The target is HPr from Actinomycetes, a small phosphocarrier protein of the bacterial sugar phosphotransferase system. The binder, an antibody Fv, sits mainly on its beta strands and adjoining loops.

Target sequence: MTATRTVTIADPQGLHARPAADFVTASRDFECDLEIQVGDKSGNCKSLLSVLKLGIAHGTLVTLQATGADEERAVTELAELLGHQVQGTSSP

Starting design: VH: EVQLVESGGGLVKPGGSLKLSCAASGFDLEDSIMSWVRQTPEKRLEWVAMIGVVGSRKYYPDSVKGRFTISRDNAKNTLYLQMSSLRSEDTAMYYCARVYVPNSFSYWGQGTLVTVSS VL: DIQMTQSPASQSASLGESVTITCLASQTIGEYLAWYQQKPGKSPQLLIYAASYLYDGVPSRFSGSGSGTKFSFKISSLQAEDFVSYYCQQSGGSVPTFGGGTKLEIK

Computed backbone of the complex, before any changes:
Amino acid sequence: MTATRTVTIADPQGLHARPAADFVTASRDFECDLEIQVGDKSGNCKSLLSVLKLGIAHGTLVTLQATGADEERAVTELAELLGHQVQGTSSP
Amino acid sequence: EVQLVESGGGLVKPGGSLKLSCAASGFDLEDSIMSWVRQTPEKRLEWVAMIGVVGSRKYYPDSVKGRFTISRDNAKNTLYLQMSSLRSEDTAMYYCARVYVPNSFSYWGQGTLVTVSS
Amino acid sequence: DIQMTQSPASQSASLGESVTITCLASQTIGEYLAWYQQKPGKSPQLLIYAASYLYDGVPSRFSGSGSGTKFSFKISSLQAEDFVSYYCQQSGGSVPTFGGGTKLEIK
Repeated sequence: MTATRTVTIADPQGLHARPAADFVTASRDFECDLEIQVGDKSGNCKSLLSVLKLGIAHGTLVTLQATGADEERAVTELAELLGHQVQGTSSP
Repeated sequence: EVQLVESGGGLVKPGGSLKLSCAASGFDLEDSIMSWVRQTPEKRLEWVAMIGVVGSRKYYPDSVKGRFTISRDNAKNTLYLQMSSLRSEDTAMYYCARVYVPNSFSYWGQGTLVTVSS
Repeated sequence: DIQMTQSPASQSASLGESVTITCLASQTIGEYLAWYQQKPGKSPQLLIYAASYLYDGVPSRFSGSGSGTKFSFKISSLQAEDFVSYYCQQSGGSVPTFGGGTKLEIK
């Protein structure tokens, strides 16, 4: 089905420049489809242009959504990369 | 201004088919996770379909899986719901909705009524 | 699927009072809960997301709290326009599900 994880962006630069490139590179190592959502907008985690277009700042609440065989590992590892999980988070 | 306008509802017999449309304006559909949510005559709200931004990933509850197909045409900024093998329990007001973090529904259209009856 | 039990189904109150509506989830959903208002003849409108975050443009008299399985929604100082229906919705599981709704009626 799908795995979901909500996290607050810890990097002081947000998800721009080097942090965005690192996140996209890490995302491409997973087989599952990966989306990142901020507010009303979403983007493909494996596309640098899509991630940069979102303009994600430090301290922003984002949601990762993964669908595929490695979906739980993907959201766990990528959320760790991005920062602090929202209090009380639990995957199914 | 964000607007979602549904159309294509109507009266259909059990076993029939219907295609709903949702015209979006004020934002690019390709940048949004979109959904269909229905409200039954008993006022129960039920999620029925979701489409992601990646590879046209589509999600359905078991109650409609195999019968309903969500799709989008980003060039026309329009969301669709193809419904087939319709049953009386599919009678509802159908809303298209823009998904907000974390998987809540921030914008809803006015709805289009689907009635399935003999 | 995660079942949401919303209570009460209906509630009477007077202008200026406060009311609390609750939702119980059949399994933990973290803070993945939203609250909606629905006026007669209209579609639902998002009020609260992630259990306690006020959606843009929503008056501060609306608030939400809770985590895990128990969630509360409060309206302080009720206004005439608040006497409509309210729904919770979880997104902690793979299938979003809604509570049964609460109709708020003026005394």

Every structure here is computed, and every effect comes from comparing predicted interfaces rather than from measurement. H: and L: mark the binder's heavy and light chains, each numbered sequentially, and residues without a prefix belong to the target.

## Round 1: H:Arg98

H:Arg98Asn replaces a CDR-H3 arginine that packs against Asp40, forms a salt bridge with it and hydrogen-bonds to its backbone. The predicted effect on binding, judged against the starting design, is a reduction. No reliable pose emerges, but asparagine plausibly lacks the reach and charge that suit this acidic loop.

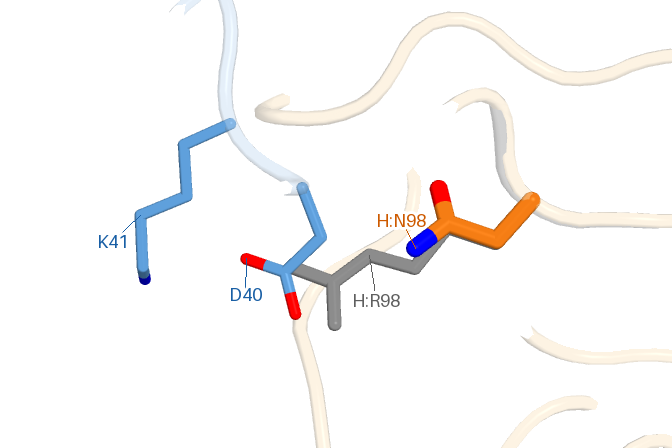
H:Arg98Asn near Asp40 and Lys41, with the old side chain gray, the new one orange and target residues blue. In every panel, a dashed line is a polar contact in that particular model; the text follows the consensus of the predictions, so the two can differ.

## Round 2: H:Tyr100

H:Tyr100Asn removes a ring that rests on Gly39 and Asp40. Probably, the swap leaves the binder holding the target less tightly. The complex cannot be modelled with confidence, though a small amide may cover this loop less well than a flat ring.

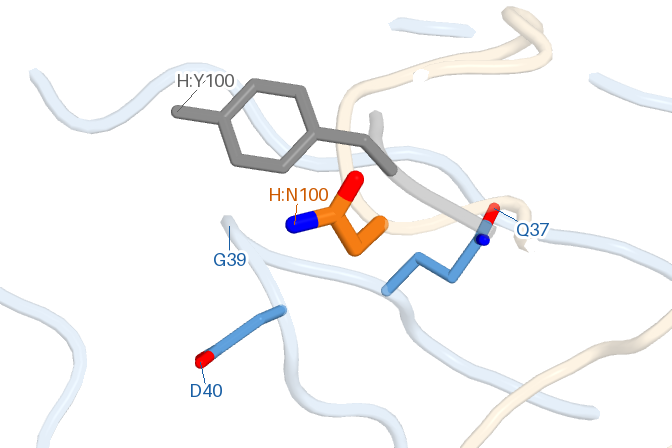
H:Tyr100Asn beside Gln37, Gly39 and Asp40.

## Round 3: H:Val101

H:Val101Gln changes a residue that packs against Gln37, Gly39, Val62 and Thr63 and shares a backbone hydrogen bond with Gly39. According to the structural model, it greatly increases binding, giving a new best design so far.

Glutamine keeps the Gly39 bond, extends its packing to Val38 and Leu61, and hydrogen-bonds to the Leu61 backbone and to Thr63's backbone and side chain. Its length and amide tip likely satisfy polar groups that valine can only cover.

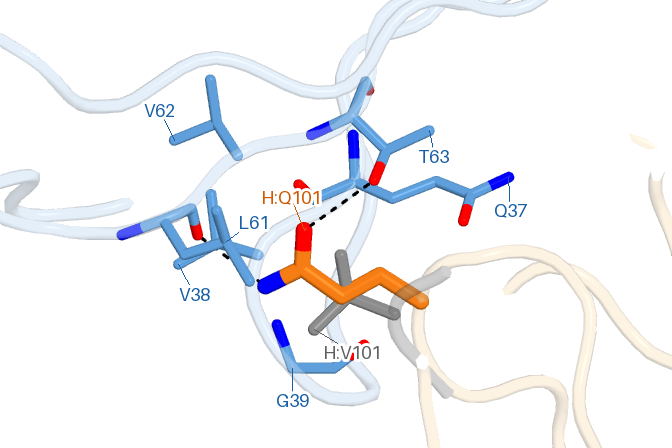
H:Val101Gln among Gln37, Gly39, Leu61, Val62 and Thr63.

## Round 4: H:Tyr59, H:Gln101 and H:Ser106

H:Tyr59Ser + H:Gln101Asn + H:Ser106Tyr alters a tyrosine touching Thr2 and bonded to Thr67, the new glutamine, and a serine grazing Asp40. The predicted effect on binding, against the best design so far, is a large reduction. No dependable pose results. Shortening two hydrogen-bonding side chains may cost reach, but the three swaps cannot be separated.

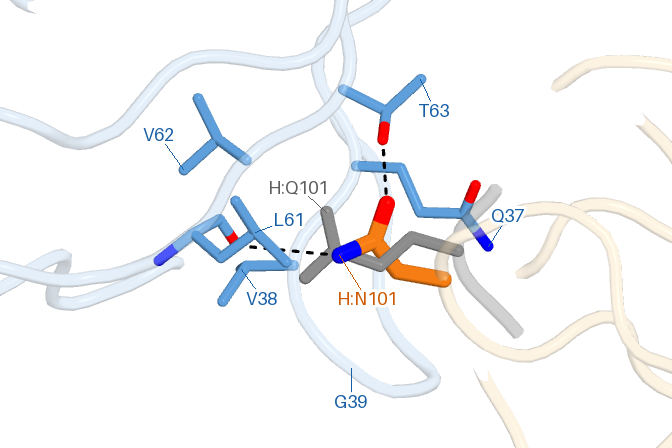
H:Gln101Asn with Gln37, Gly39, Leu61 and Thr63.

## Round 5: H:Gly52 and H:Tyr100

H:Gly52Ser + H:Tyr100His changes a CDR-H2 glycine that skims Glu35 and the ring over Gly39 and Asp40. Probably, the pair makes the binder grip more tightly, and both swaps are carried forward.

Histidine preserves the loop packing, consistent with a ring being useful here, while serine still only skims Glu35. Elsewhere, H:Ile33 now packs against Glu35 and L:Tyr55 hydrogen-bonds to Asp40. The gain may be indirect, and neither swap can claim it alone.

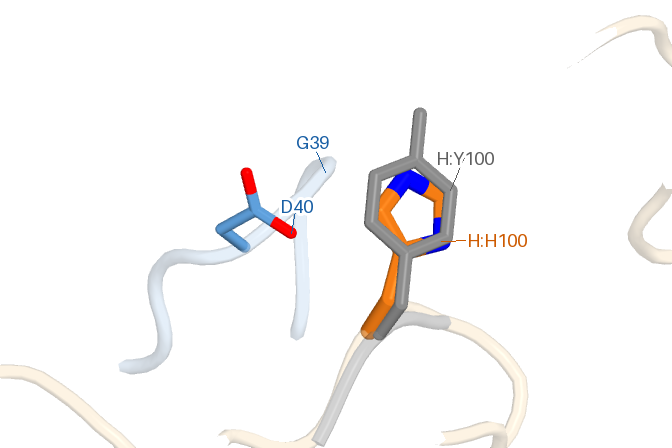
H:Tyr100His against Gly39 and Asp40.

## Round 6: H:His100, H:Asn103 and L:Tyr55

H:His100Asn + H:Asn103Thr + L:Tyr55Arg replaces that ring, an asparagine bonded to Gln37 and Gln65, and the tyrosine bonded to Asp40. According to the model, binding decreases sharply. The pose is too uncertain to read. Asparagine at H:100 also fared poorly alone, but the other swaps may contribute.

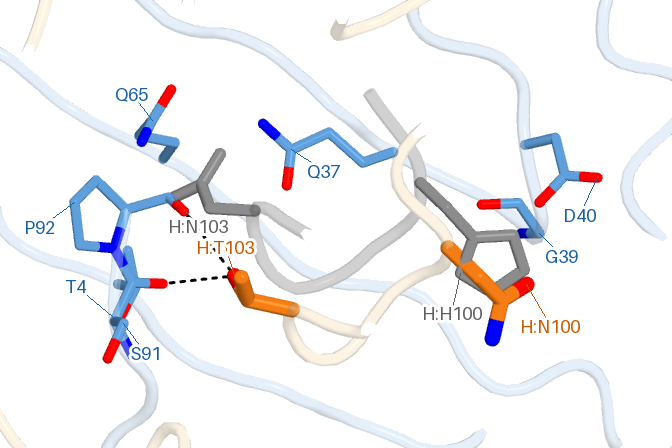
H:Asn103Thr and H:His100Asn near Gln37, Gly39, Asp40 and Gln65.

## Round 7: H:Ser52, H:Val53 and H:Tyr107

In H:Ser52Arg + H:Val53His + H:Tyr107Lys, the outgoing serine grazes Glu35, the valine packs against Glu35, Ser42 and Gly43, and the tyrosine lies on Asp40. The computed effect on binding is a large reduction.

Arginine gains a salt bridge with Glu35 and a hydrogen bond to Gln65. However, histidine retains only Gly43 of valine's packing partners, lysine hardly meets Asp40, and H:Ser32 loses its bond to the Asp40 backbone. Added charge apparently cannot make up for a poorer fit.

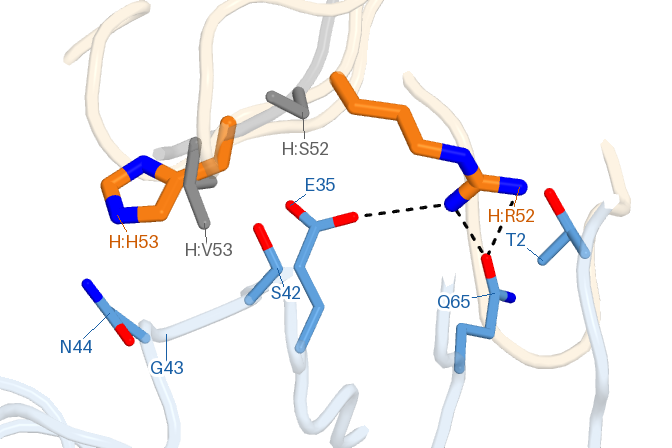
H:Val53His and H:Ser52Arg around Glu35, Ser42, Gly43 and Gln65.

## Round 8: H:Ser52 and H:Gln101

H:Ser52Ala + H:Gln101Leu removes the hydroxyl near Glu35 and the amide bonded to Leu61 and Thr63. Probably, this leaves the binder attached much less tightly.

Alanine still just brushes Glu35. Leucine packs against Gln37, Thr63 and Gln65 in a shifted pose, without the bonds to Gly39, Leu61 and Thr63. Losing that network is the likeliest cause, though it is not isolated.

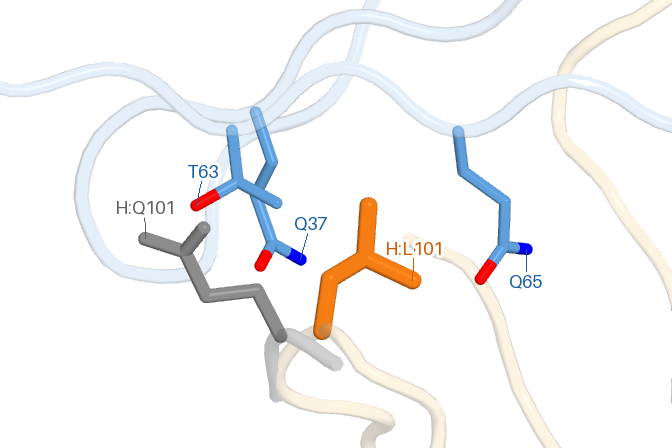
H:Gln101Leu by Gln37, Thr63 and Gln65, with the old binder overlaid on the new pose.

## Round 9: H:Ile33 and H:Ser52

H:Ile33Phe + H:Ser52Thr enlarges a CDR-H1 residue packed against Glu35, Gln37 and Ser42, along with the serine beside Glu35. The model predicts a steep decrease in binding.

Phenylalanine loses Gln37, threonine adds no contact, and H:Val53 stops packing against Glu35 and Gly43. The extra bulk may crowd this polar patch.

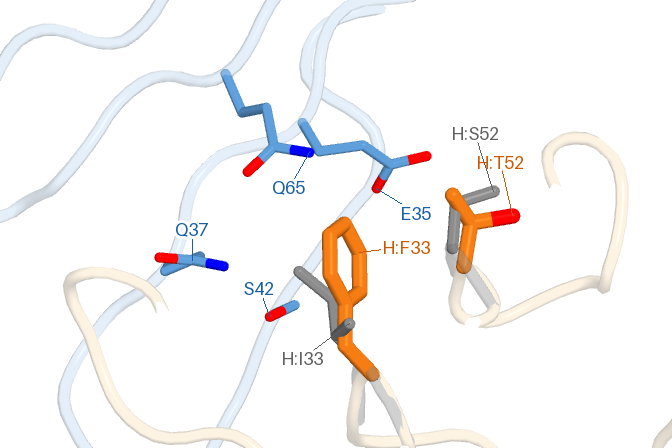
H:Ile33Phe and H:Ser52Thr facing Glu35, Gln37, Ser42 and Gln65.

## Round 10: H:Asp28 and L:Tyr55

H:Asp28Asn + L:Tyr55Ile changes an aspartate with no lasting target contact and the tyrosine bonded to Asp40. The expected effect on binding is a reduction. Neither new residue holds a contact, and H:Val53 loses its packing on Glu35. The missing hydroxyl at Asp40 is a plausible cause.

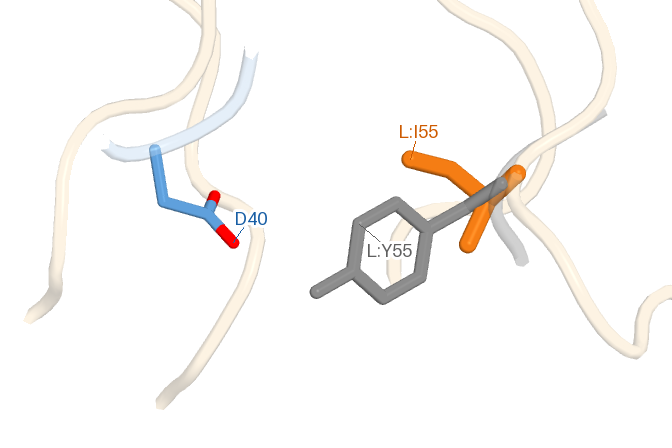
L:Tyr55Ile near Asp40.

## Round 11: H:Tyr59 and H:Val99

H:Tyr59Arg + H:Val99Ala replaces the tyrosine that packs against Thr2 and Thr67 and bonds to the latter, plus a valine brushing Gly39 and Asp40. Probably, the binder now holds less tightly.

Arginine hydrogen-bonds to Thr2 but gives up Thr67, alanine stays marginal, and the L:Tyr55 bond to Asp40 disappears. A ring with a hydroxyl may serve these threonines better than a flexible chain.

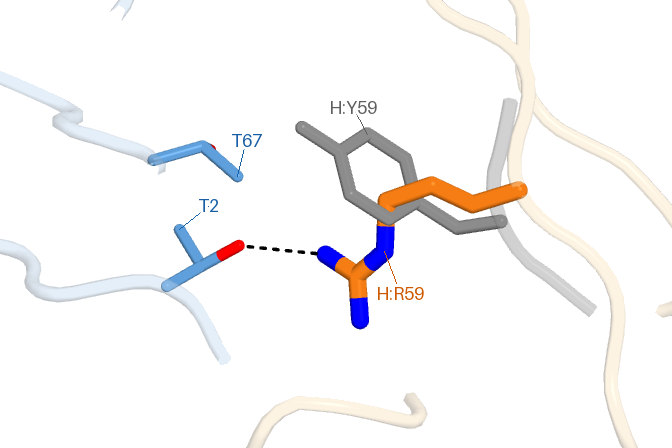
H:Tyr59Arg with Thr2 and Thr67.

## Round 12: H:Val99 and H:Pro102

H:Val99His + H:Pro102His changes that same valine and a proline resting on Thr63. According to the model, binding falls substantially.

H:His102 bonds to Thr6 and Thr63, while H:His99 makes little contact. H:His100 trades packing on Asp40 for hydrogen bonds, and H:Ser32 loses its Asp40 bond. The contacts do not clearly explain so large a drop, although proline may have helped shape CDR-H3.

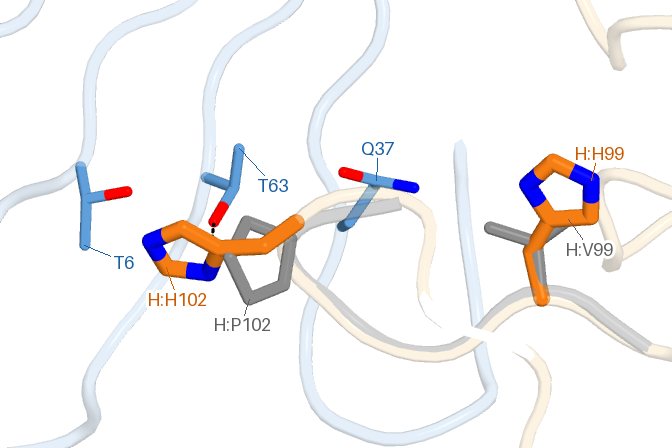
H:Pro102His and H:Val99His near Thr6, Gln37 and Thr63.

## Round 13: H:Ile33, L:Glu31 and L:Pro96

H:Ile33Thr + L:Glu31Val + L:Pro96Leu changes the isoleucine against Glu35, Gln37 and Ser42, and two residues with no stable target contact. The predicted effect on binding is an improvement, so all three enter the best design so far.

Threonine hydrogen-bonds to Glu35 and Ser42, and H:Ser52 now bonds to Glu35 too. L:Val31 grazes Val86 and Gly88, while L:Leu96 stays clear. L:Tyr32 gains a bond to Thr6, and L:Ser94 one to the Thr2 backbone. A small hydroxyl seems to suit the Glu35 patch, but the light-chain swaps may share the credit.

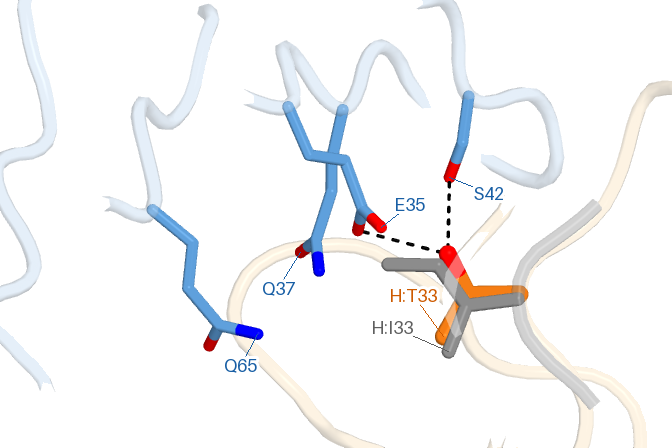
H:Ile33Thr beside Glu35, Gln37, Ser42 and Gln65.

## Round 14: H:Val54

H:Val54Asn replaces a valine packed against Asp33, Glu35 and Asn44. Probably, the binder holds about as tightly as before, and the swap is not kept. Asparagine only brushes Asn44, and H:Ser32, H:Ser52 and L:Ser94 each lose a hydrogen bond. The contacts do not explain why this costs so little.

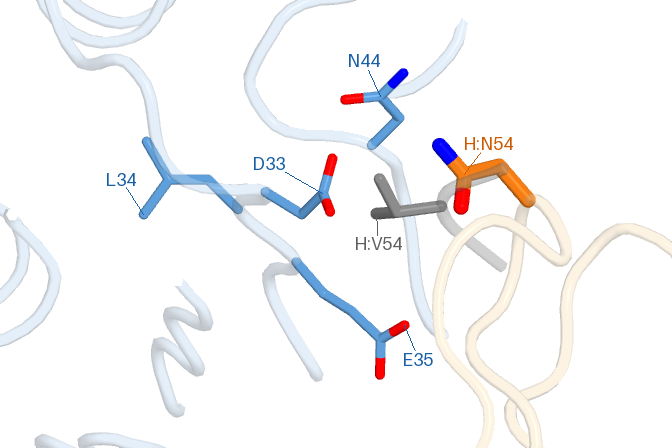
H:Val54Asn near Asp33, Glu35 and Asn44.

## Round 15: H:Thr33

H:Thr33Met removes the hydroxyl bonded to Glu35 and Ser42. According to the structural model, it decreases binding. Methionine packs against Gln37 but makes neither bond, and H:Ser52 also lets go of Glu35. This lone swap supports the inference that a small polar side chain belongs here.

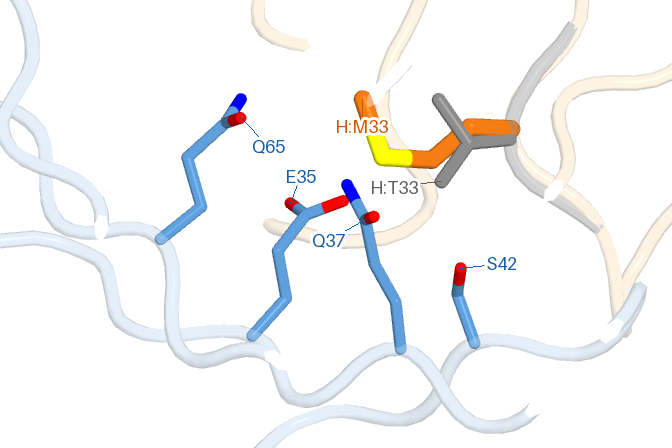
H:Thr33Met among Glu35, Gln37, Ser42 and Gln65.

## What the target wants

The best design overall comes from round 13 and is predicted to bind far better than the start, with a confidently modelled interface. It carries H:Ile33Thr + H:Gly52Ser + H:Tyr100His + H:Val101Gln + L:Glu31Val + L:Pro96Leu.

Final design: VH: EVQLVESGGGLVKPGGSLKLSCAASGFDLEDSTMSWVRQTPEKRLEWVAMISVVGSRKYYPDSVKGRFTISRDNAKNTLYLQMSSLRSEDTAMYYCARVHQPNSFSYWGQGTLVTVSS VL: DIQMTQSPASQSASLGESVTITCLASQTIGVYLAWYQQKPGKSPQLLIYAASYLYDGVPSRFSGSGSGTKFSFKISSLQAEDFVSYYCQQSGGSVLTFGGGTKLEIK

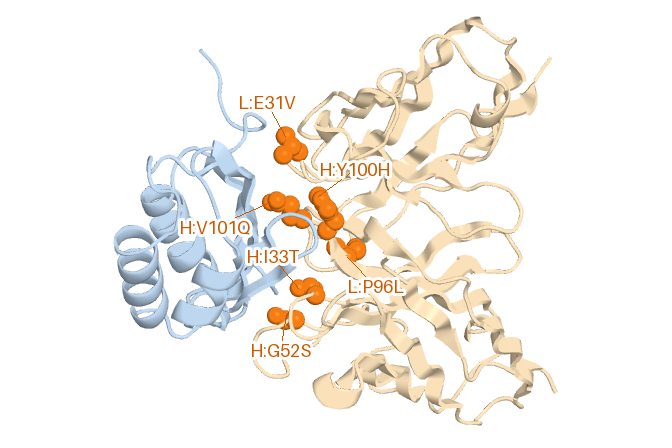
The final complex, with the target pale blue, the binder pale orange and side chains changed from the start as orange spheres.

The predictions favor polar side chains of the right size for these strands. The clearest case is glutamine at H:101, long enough to hydrogen-bond with Leu61 and Thr63. Around Glu35 and Ser42, they favor small hydroxyls at H:33 and H:52 beside a compact valine at H:53. The Gly39–Asp40 loop suits arginine at H:98 and a ring at H:100.

Evidence from combined swaps, which is less direct, supports keeping H:Tyr59, H:Pro102, H:Asn103, H:Tyr107 and L:Tyr55, while H:54 tolerates asparagine. H:Glu30 and H:Asp31 pair with Lys53, and H:Arg57 with Asp33, though none was varied.

The predictions argue against bulk near Glu35, a shorter or nonpolar residue at H:101, asparagine at H:98 or H:100, and new salt bridges or hydrogen bonds that come at the expense of the surrounding fit.